The starting design is a nanobody (VHH) modelled against a ribonuclease P protein component from Pseudomonadota.

Target sequence: MAVRVRRLMVRSDFLKVKLGRRASTQSFVVQYLDVEAEDGLAVGFTASTKGVGNAVARNRARRRLKAVFDEVCRLNPDAAGQGKWLVLVAKAPILEIDYKYLVKDMRKALTEAGITC

Starting nanobody: QVQLQESGGGLVQAGGSLRLSCAASERTSNLYSMGWFRQGPGKEREFAAAILRIDDSTYYADSVKGRFTISRDNDKNTVYLQMNSLKPDDTAVYYCAASPRVLIRGIRDESKYDYWGQGTQVTVSS

Predicted structure:
């Protein structure tokens, strides 16, 4: 049976995660909640006009966040079985920060959030 | 290492009210799901009410909805169950239960709760 990291899709779930805990980096924030293990690992990606800019900038921000999260975590077969909900919130520096620093920051932030990747 | 202590049980006439309290031994904000289960004479333990700490969402069994109210203190690890319009069928041992996780689908499932109190008897006379 393939176990996959889910996308968090429901607005009320994003709002619950926003009320949870967070791990911050220079270019993004990881908001997270511990949930029952059977719910698995779910991730959402957000970028706001105020925080990041216009639609092109927001799309770029989300794309960069998704790419680095996939490399660091989603593609590890053991990641999906964890009972965690995450929302990755872009900050403006994500648009230009070197990808290698994004990878380093993502590993650190997910470790701080207690996520095994 | 987390201990839950119930209080407030007792004998009450039908139509009366009772307020249960549950205090957690640790001063920690890590108990994100707390609730009450009850076991009547000769019955299996069943869900009564629960509250999520993160957003104060509340959940009730159909049998108590509208009569029971669950609440919590902001500054304390204490949860309350206000029981109004009590009926003889509400007679049970009431158990406080807690989980460090936000229970999404399992809020009503006793197997998802990690910590349990010893129970307090509520007896409703006719």
């Amino acid at each position: 049976m393939a176990v996959r990291v889910r996308r968090l899709m429901v607005r009320s779930d994003f709002l619950k995660v926003k009320l949870g805990r967070r791990a911050s980096t220079q270019s993004f924030v990881v908001q997270y909640l511990d949930v029952e293990a059977e719910d698995g690992l779910a991730v959402g990606f957000t970028a706001s006009t105020k925080g990041v800019g216009n639609a092109v900038a927001r799309n770029r921000a989300r794309r960069r966040l998704k790419a680095v999260f996939d490399e660091v975590c989603r593609l590890n077969p053991d990641a999906a079985g964890q009972g965690k909900w995450l929302v990755l919130v872009a900050k403006a520096p994500i648009l230009e920060i070197d990808y290698k620093y994004l990878v380093k920051d993502m590993r650190k932030a997910l470790t701080e959030a207690g996520i095994t990747c | 290492q987390v201990q839950l202590q119930e209080s407030g049980g007792g004998l009450v006439q039908a139509g009366g009210s009772l307020r249960l309290s549950c205090a957690a031994s640790e001063r920690t904000s890590n108990l994100y799901s707390m609730g009450w289960f009850r076991q009547g004479p000769g019955k299996e333990r069943e869900f009564a009410a629960a509250i999520l700490r993160i957003d104060d969402s509340t959940y009730y069994a159909d049998s108590v909805k509208g009569r029971f109210t669950i609440s919590r203190d902001n500054d304390k690890n204490t949860v309350y169950l206000q029981m109004n319009s009590l009926k003889p069928d509400d007679t049970a041992v009431y158990y406080c239960a807690a989980s460090p996780r936000v229970l999404i689908r399992g809020i009503r499932d006793e197997s998802k709760y990690d910590y349990w109190g010893q129970g307090t008897q509520v007896t409703v006379s006719s």

Residues are numbered sequentially along each chain, not by an antibody scheme. All structures and effects on binding described here are computed rather than measured.

The nanobody's CDR3 lies along the target's L33–D39 stretch. Binder V102 pairs its backbone with target D34, while binder I104, R105 and G106 hydrogen-bond to target E36 through backbone contacts. The I104 side chain rests against target V35 and W85, and binder R105 and K112 form salt bridges with target D39 and E38, respectively. In CDR2, I54 leans on target L19 and L33, and D55 pairs with target K16. Each candidate is compared with the baseline, the best design up to that point, and all mutations are in the binder.

## Candidate 1

D55P/G106D is predicted to impair binding severely. No reliable complex emerges, so any explanation rests on the old contacts. Proline cannot keep the salt bridge from D55 to target K16, and aspartate at 106 would bring negative charge near target E36 and E38. Either could be responsible.

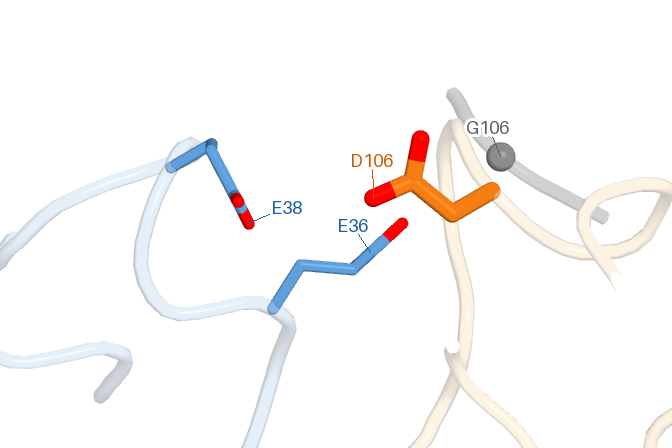
G106D near target E36 and E38, with the old side chain in gray, the new one in orange and target residues in blue. In every panel, a dashed line is a polar contact in that particular model; some don't hold up in repeat predictions, and the text doesn't count them.

## Candidate 2

The calculation disfavors I54N/I104L and leaves its placement uncertain. Asparagine puts a polar amide where I54 meets the hydrophobic target residues L19 and L33. Leucine keeps position 104 nonpolar but shifts its branch point, which may alter the fit against target V35 and W85.

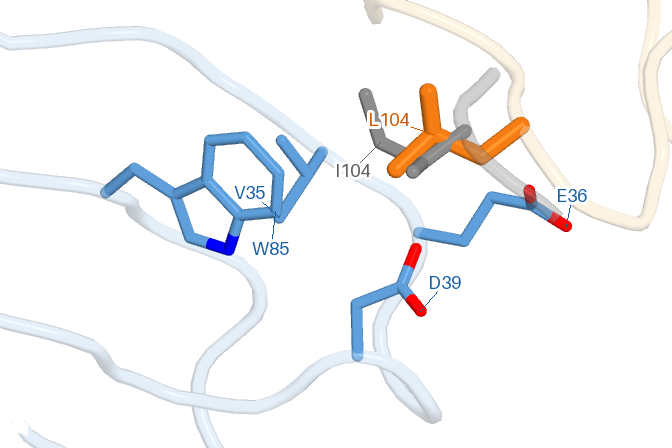
I104L beside target V35, E36, D39 and W85.

## Candidate 3

Y32E/I54L/V102W/R105H leaves predicted binding about the same. L54 keeps the old packing and adds target K16, while W102 retains its backbone pairing and reaches target K16 and W85. H105 holds target D39 by a hydrogen bond instead of a salt bridge, and E32 stays peripheral. Extra packing may offset a weaker charge interaction, and the starting design remains the baseline.

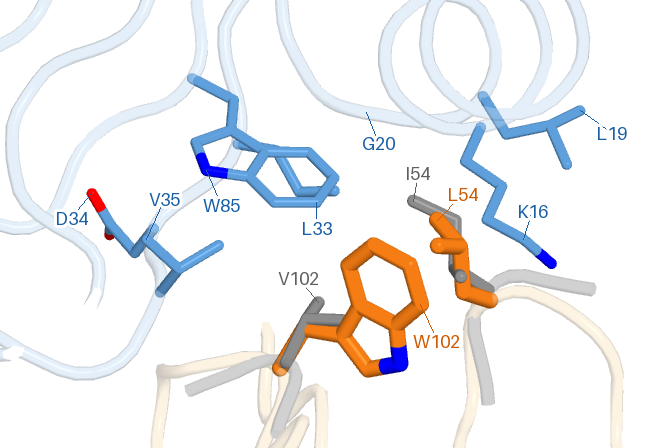
V102W and I54L among target K16, L19, L33 and W85.

## Candidate 4

For N30R/Y32E, the predicted effect is positive. N30 has no steady target contact, whereas R30 lies against target R21, and E32 gives up the tyrosine's faint contact with that residue. Arginines can stack despite their like charges, and the nearby glutamate may ease the repulsion, though neither mutation is tested alone. Both enter the baseline.

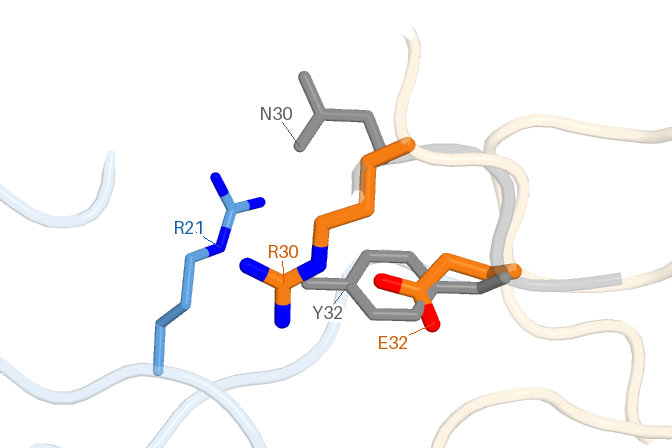
N30R and Y32E near target R21.

## Candidate 5

L52Q/V102L/G106R is predicted to weaken binding. Q52 turns a glancing contact with target K16 into a hydrogen bond, L102 adds packing with target V35 and backbone pairing with E36, and R106 settles against target E36. Binder L103, however, loses its contact with E36. With mostly gains on view, the contacts do not readily explain the decline.

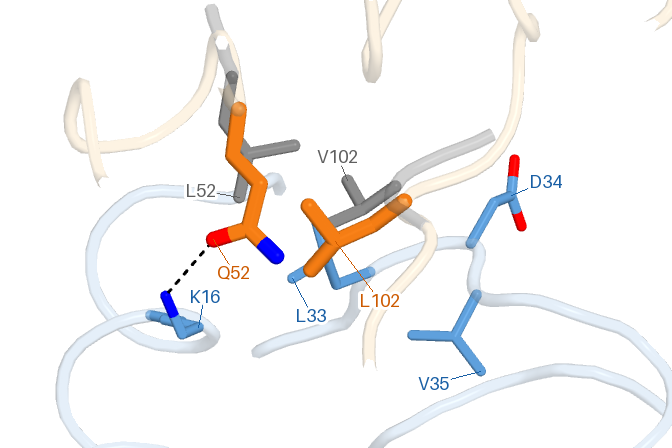
V102L and L52Q with target K16, L33, D34 and V35.

## Candidate 6

I54V/V102L/G106R also has a negative predicted effect. V54 adds target L19 to its neighbors, L102 reaches target V35, and R106 trades a backbone hydrogen bond for a salt bridge with target E36. Meanwhile, binder I104 loses its packing with V35 and its hydrogen bond to E36, and binder R101 leaves target D34. The new charge pair seems not to compensate for a displaced CDR3.

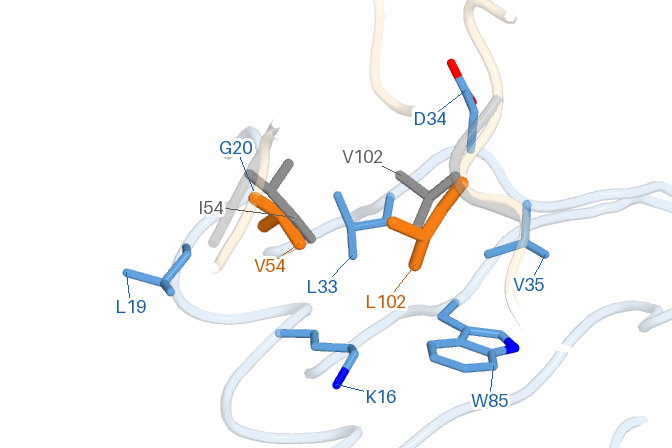
V102L and I54V near target K16, L19, L33 and V35.

## Candidate 7

R30L/L52V/R101Y/G106K is strongly disfavored by the calculation. The model finds no dependable binding position. The mutations remove the arginine lying against target R21 and the one beside target D34 and V35, shorten residue 52 near target K16, and replace a flexible glycine at target E36. Their individual costs cannot be separated.

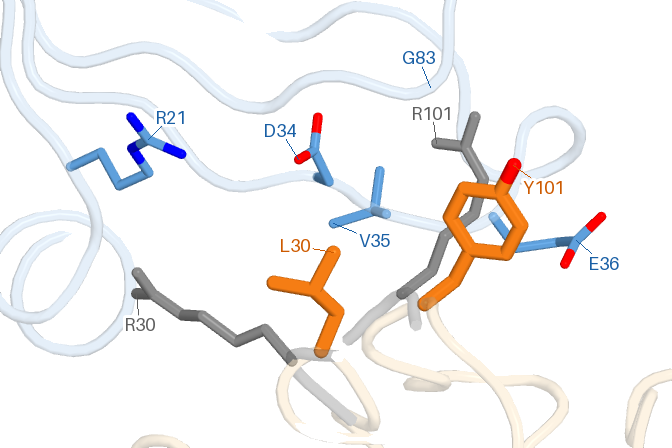
R101Y and R30L with target R21, D34, V35 and E36.

## Candidate 8

R101Y/V102W/L103D/I104A brings a large predicted loss of binding. This rewrite of CDR3 cannot be placed with confidence. D103 would set a carboxylate beside target E36, A104 removes most of the side chain covering target V35 and W85, and Y101 drops a positive charge near target D34. W102 is a less obvious suspect, since candidate 3 accommodates it.

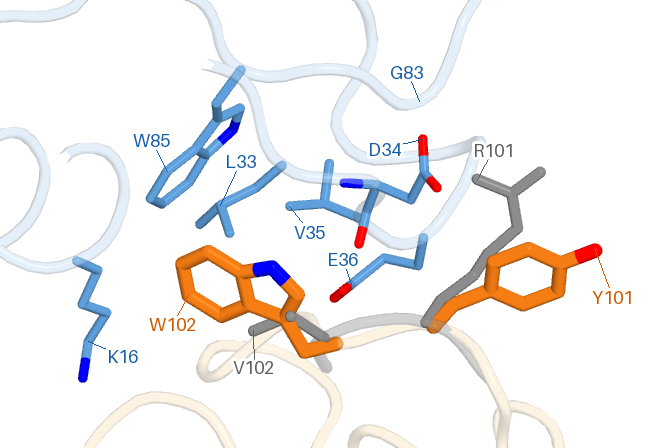
V102W and R101Y near target D34, V35 and W85, with the variant laid onto the earlier design's pose.

## Candidate 9

V102L/G106R is predicted to weaken binding sharply. L102 touches target L33 but loses the backbone pairing with D34, and R106 rests on target E36 without the glycine's hydrogen bond. Binder I104 also loses its hold on target V35 and E36, suggesting that the loop has slipped. Candidates 5 and 6 carry the same pair and fare less badly, so L52Q and I54V each appear to soften the damage.

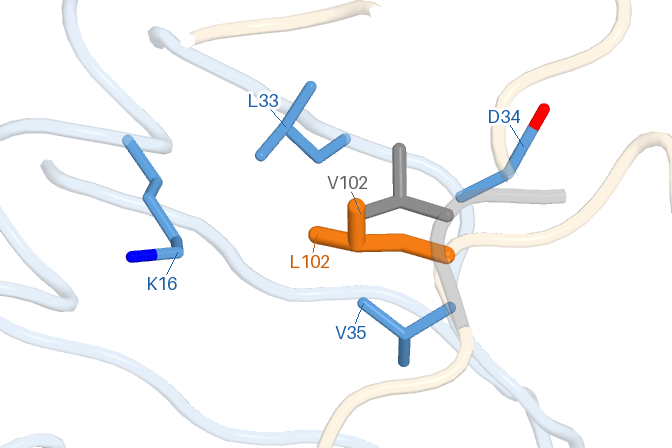
V102L beside target K16, L33, D34 and V35.

## Candidate 10

The predicted effect of V102L/I104F/G106R is strongly negative. No trustworthy arrangement is obtained. An aromatic ring at 104 could in principle suit target W85, but on this baseline it does not rescue the pair from candidate 9.

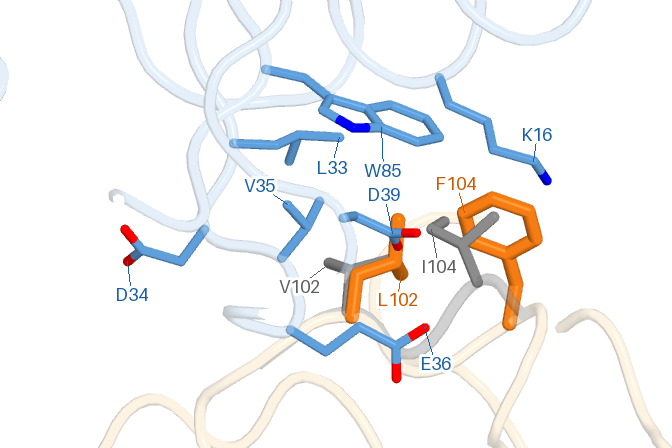
V102L and I104F near target L33, V35, D39 and W85.

## Candidate 11

L103T/R105K is predicted to impair binding greatly. The complex is too uncertain for new contacts to be read. Threonine offers less nonpolar surface to target E36 than leucine does. Lysine keeps the charge of R105 but lacks its broad guanidinium group, which may matter for pairing with target D39.

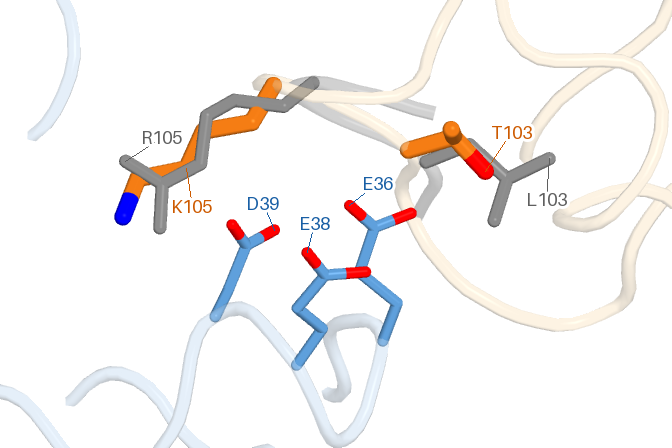
R105K and L103T near target E36, E38 and D39.

## Candidate 12

The calculation favors L52Q/I54V/V102L. Q52 hydrogen-bonds to target K16, and V54 nestles against target K16, L19 and L33. L102 covers target L33 and V35 while extending its backbone pairing from D34 to E36, and binder R101 and I104 gain contact with E36. Each mutation has appeared in a disfavored candidate, always alongside G106R. Combined, and with glycine retained, they seem to seat both loops more closely, and all three are carried forward.

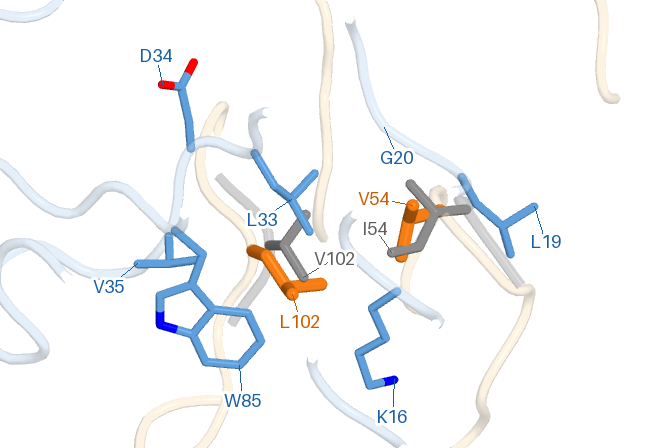
V102L and I54V among target K16, L19, L33 and W85.

## Candidate 13

V54Y/Y59L has a large negative predicted effect. Y54 still touches target K16 and L19 but leaves L33, and L59 loses the tyrosine's slight contact with K16. The polar bonds from binder Q52, D55 and S57 to that lysine all disappear. The bulky ring may push CDR2 out of position, although Y59L could contribute.

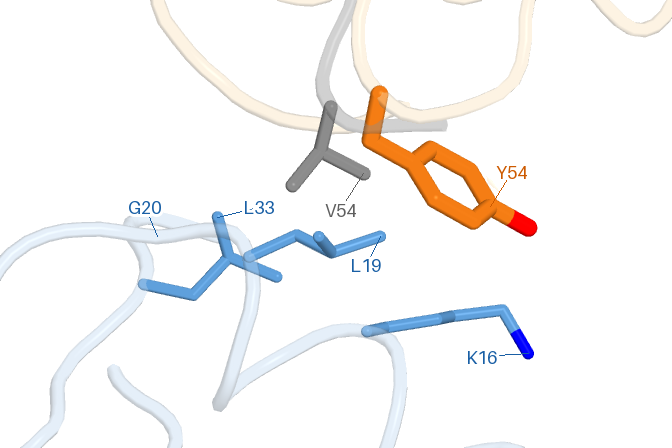
V54Y beside target K16, L19, G20 and L33.

## Candidate 14

V54Y/L103Q/R105K/G106N is heavily disfavored by the calculation. No credible binding geometry results. Tyrosine may again crowd the patch around target L19, while the other mutations alter residues bordering target E36. Y54 and K105 both recur from strongly disfavored candidates, but neither is isolated.

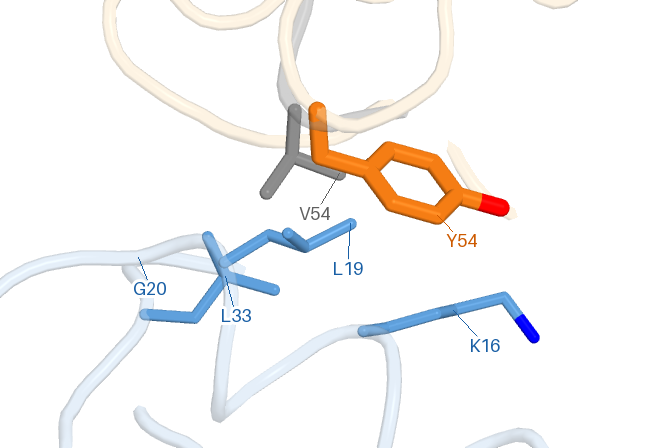
V54Y with target K16, L19, G20 and L33.

## Candidate 15

S33T/P100G/I104F/G106R is predicted to strengthen binding. F104 gives up target V35 and gains D39 while keeping W85, which binder L102 now also reaches. R106 lies against target E36, and both 104 and 106 preserve their backbone hydrogen bonds to it. Binder V54 loses target L33, binder T33 makes no steady contact, and G100 only grazes target D34.

L102, F104 and R106 are also present in candidate 10, so their value evidently depends on context. The altered CDR2, or flexibility from replacing proline with glycine, may let the larger side chains fit. All four mutations join the baseline.

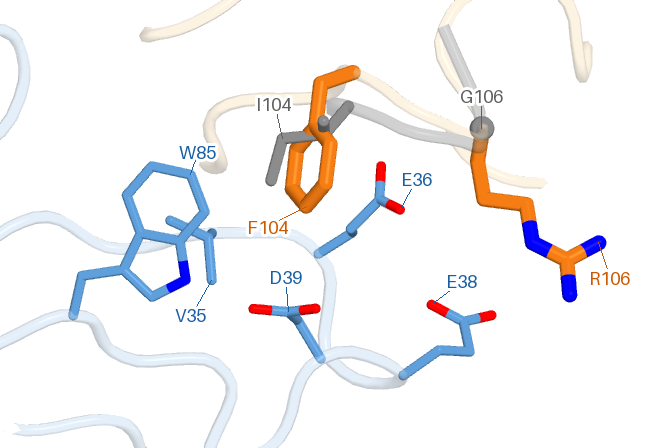
I104F and G106R near target E36, E38, D39 and W85.

## Candidate 16

V54I/D55A/F104K/R105K is predicted to weaken binding substantially. I54 regains target L33, but A55 loses the salt bridge to target K16, and binder S57 also releases that lysine. K104 lacks the ring's packing with target E36, D39 and W85, and K105 fails to pair with D39. Both lysines keep their backbone hydrogen bonds to E36, suggesting that these bonds and positive charge are insufficient without well-fitted side chains.

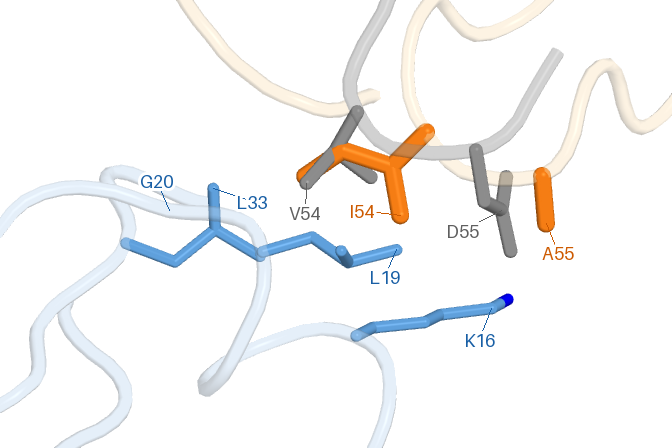
V54I and D55A near target K16, L19, G20 and L33.

## What the predictions favor

Candidate 15 is the best design overall. It carries N30R/Y32E/S33T/L52Q/I54V/P100G/V102L/I104F/G106R, has a confidently modelled interface, and is predicted to bind far better than the starting nanobody.

Final sequence: QVQLQESGGGLVQAGGSLRLSCAASERTSRLETMGWFRQGPGKEREFAAAIQRVDDSTYYADSVKGRFTISRDNDKNTVYLQMNSLKPDDTAVYYCAASGRLLFRRIRDESKYDYWGQGTQVTVSS

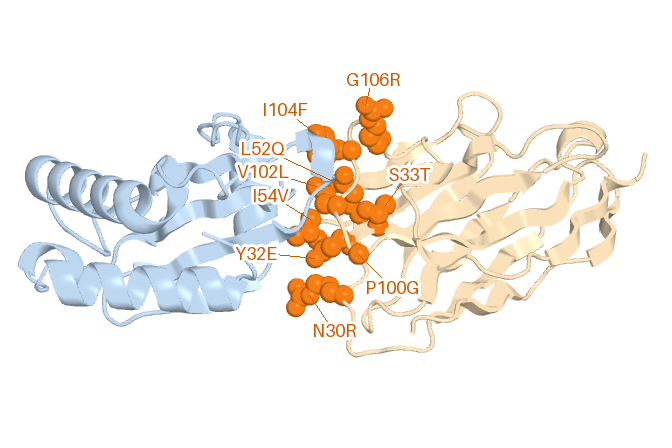
The whole final complex, with the target in pale blue, the binder in pale orange and side chains that differ from the start as orange spheres.

The predictions favor a CDR3 whose backbone follows target D34–E36, with hydrogen bonds from binder positions 102 and 104–106. Nonpolar side chains complete the fit: L102 over target L33, V35 and W85, L103 against E36, and F104 beside W85. Basic residues line this acidic stretch, with binder R101 near target D34, R105 paired with D39, and K112 with E38. Arginine at 106 is favored only in the final combination, where the backbone bonds survive.

In CDR2, the calculation favors binder Q52, D55 and S57 as polar partners for target K16, with a modest aliphatic residue at 54 against target L19. In CDR1, the R30/E32 pair is favored near target R21.

The choices to avoid, each seen only alongside other mutations, are asparagine or tyrosine at 54, loss of D55, tyrosine at 101, polar residues at 103, alanine or lysine at 104, lysine at 105, and acidic residues facing target E36. Above all, the predictions disfavor added contacts that cost CDR3 its backbone pairing or CDR2 its hold on target K16.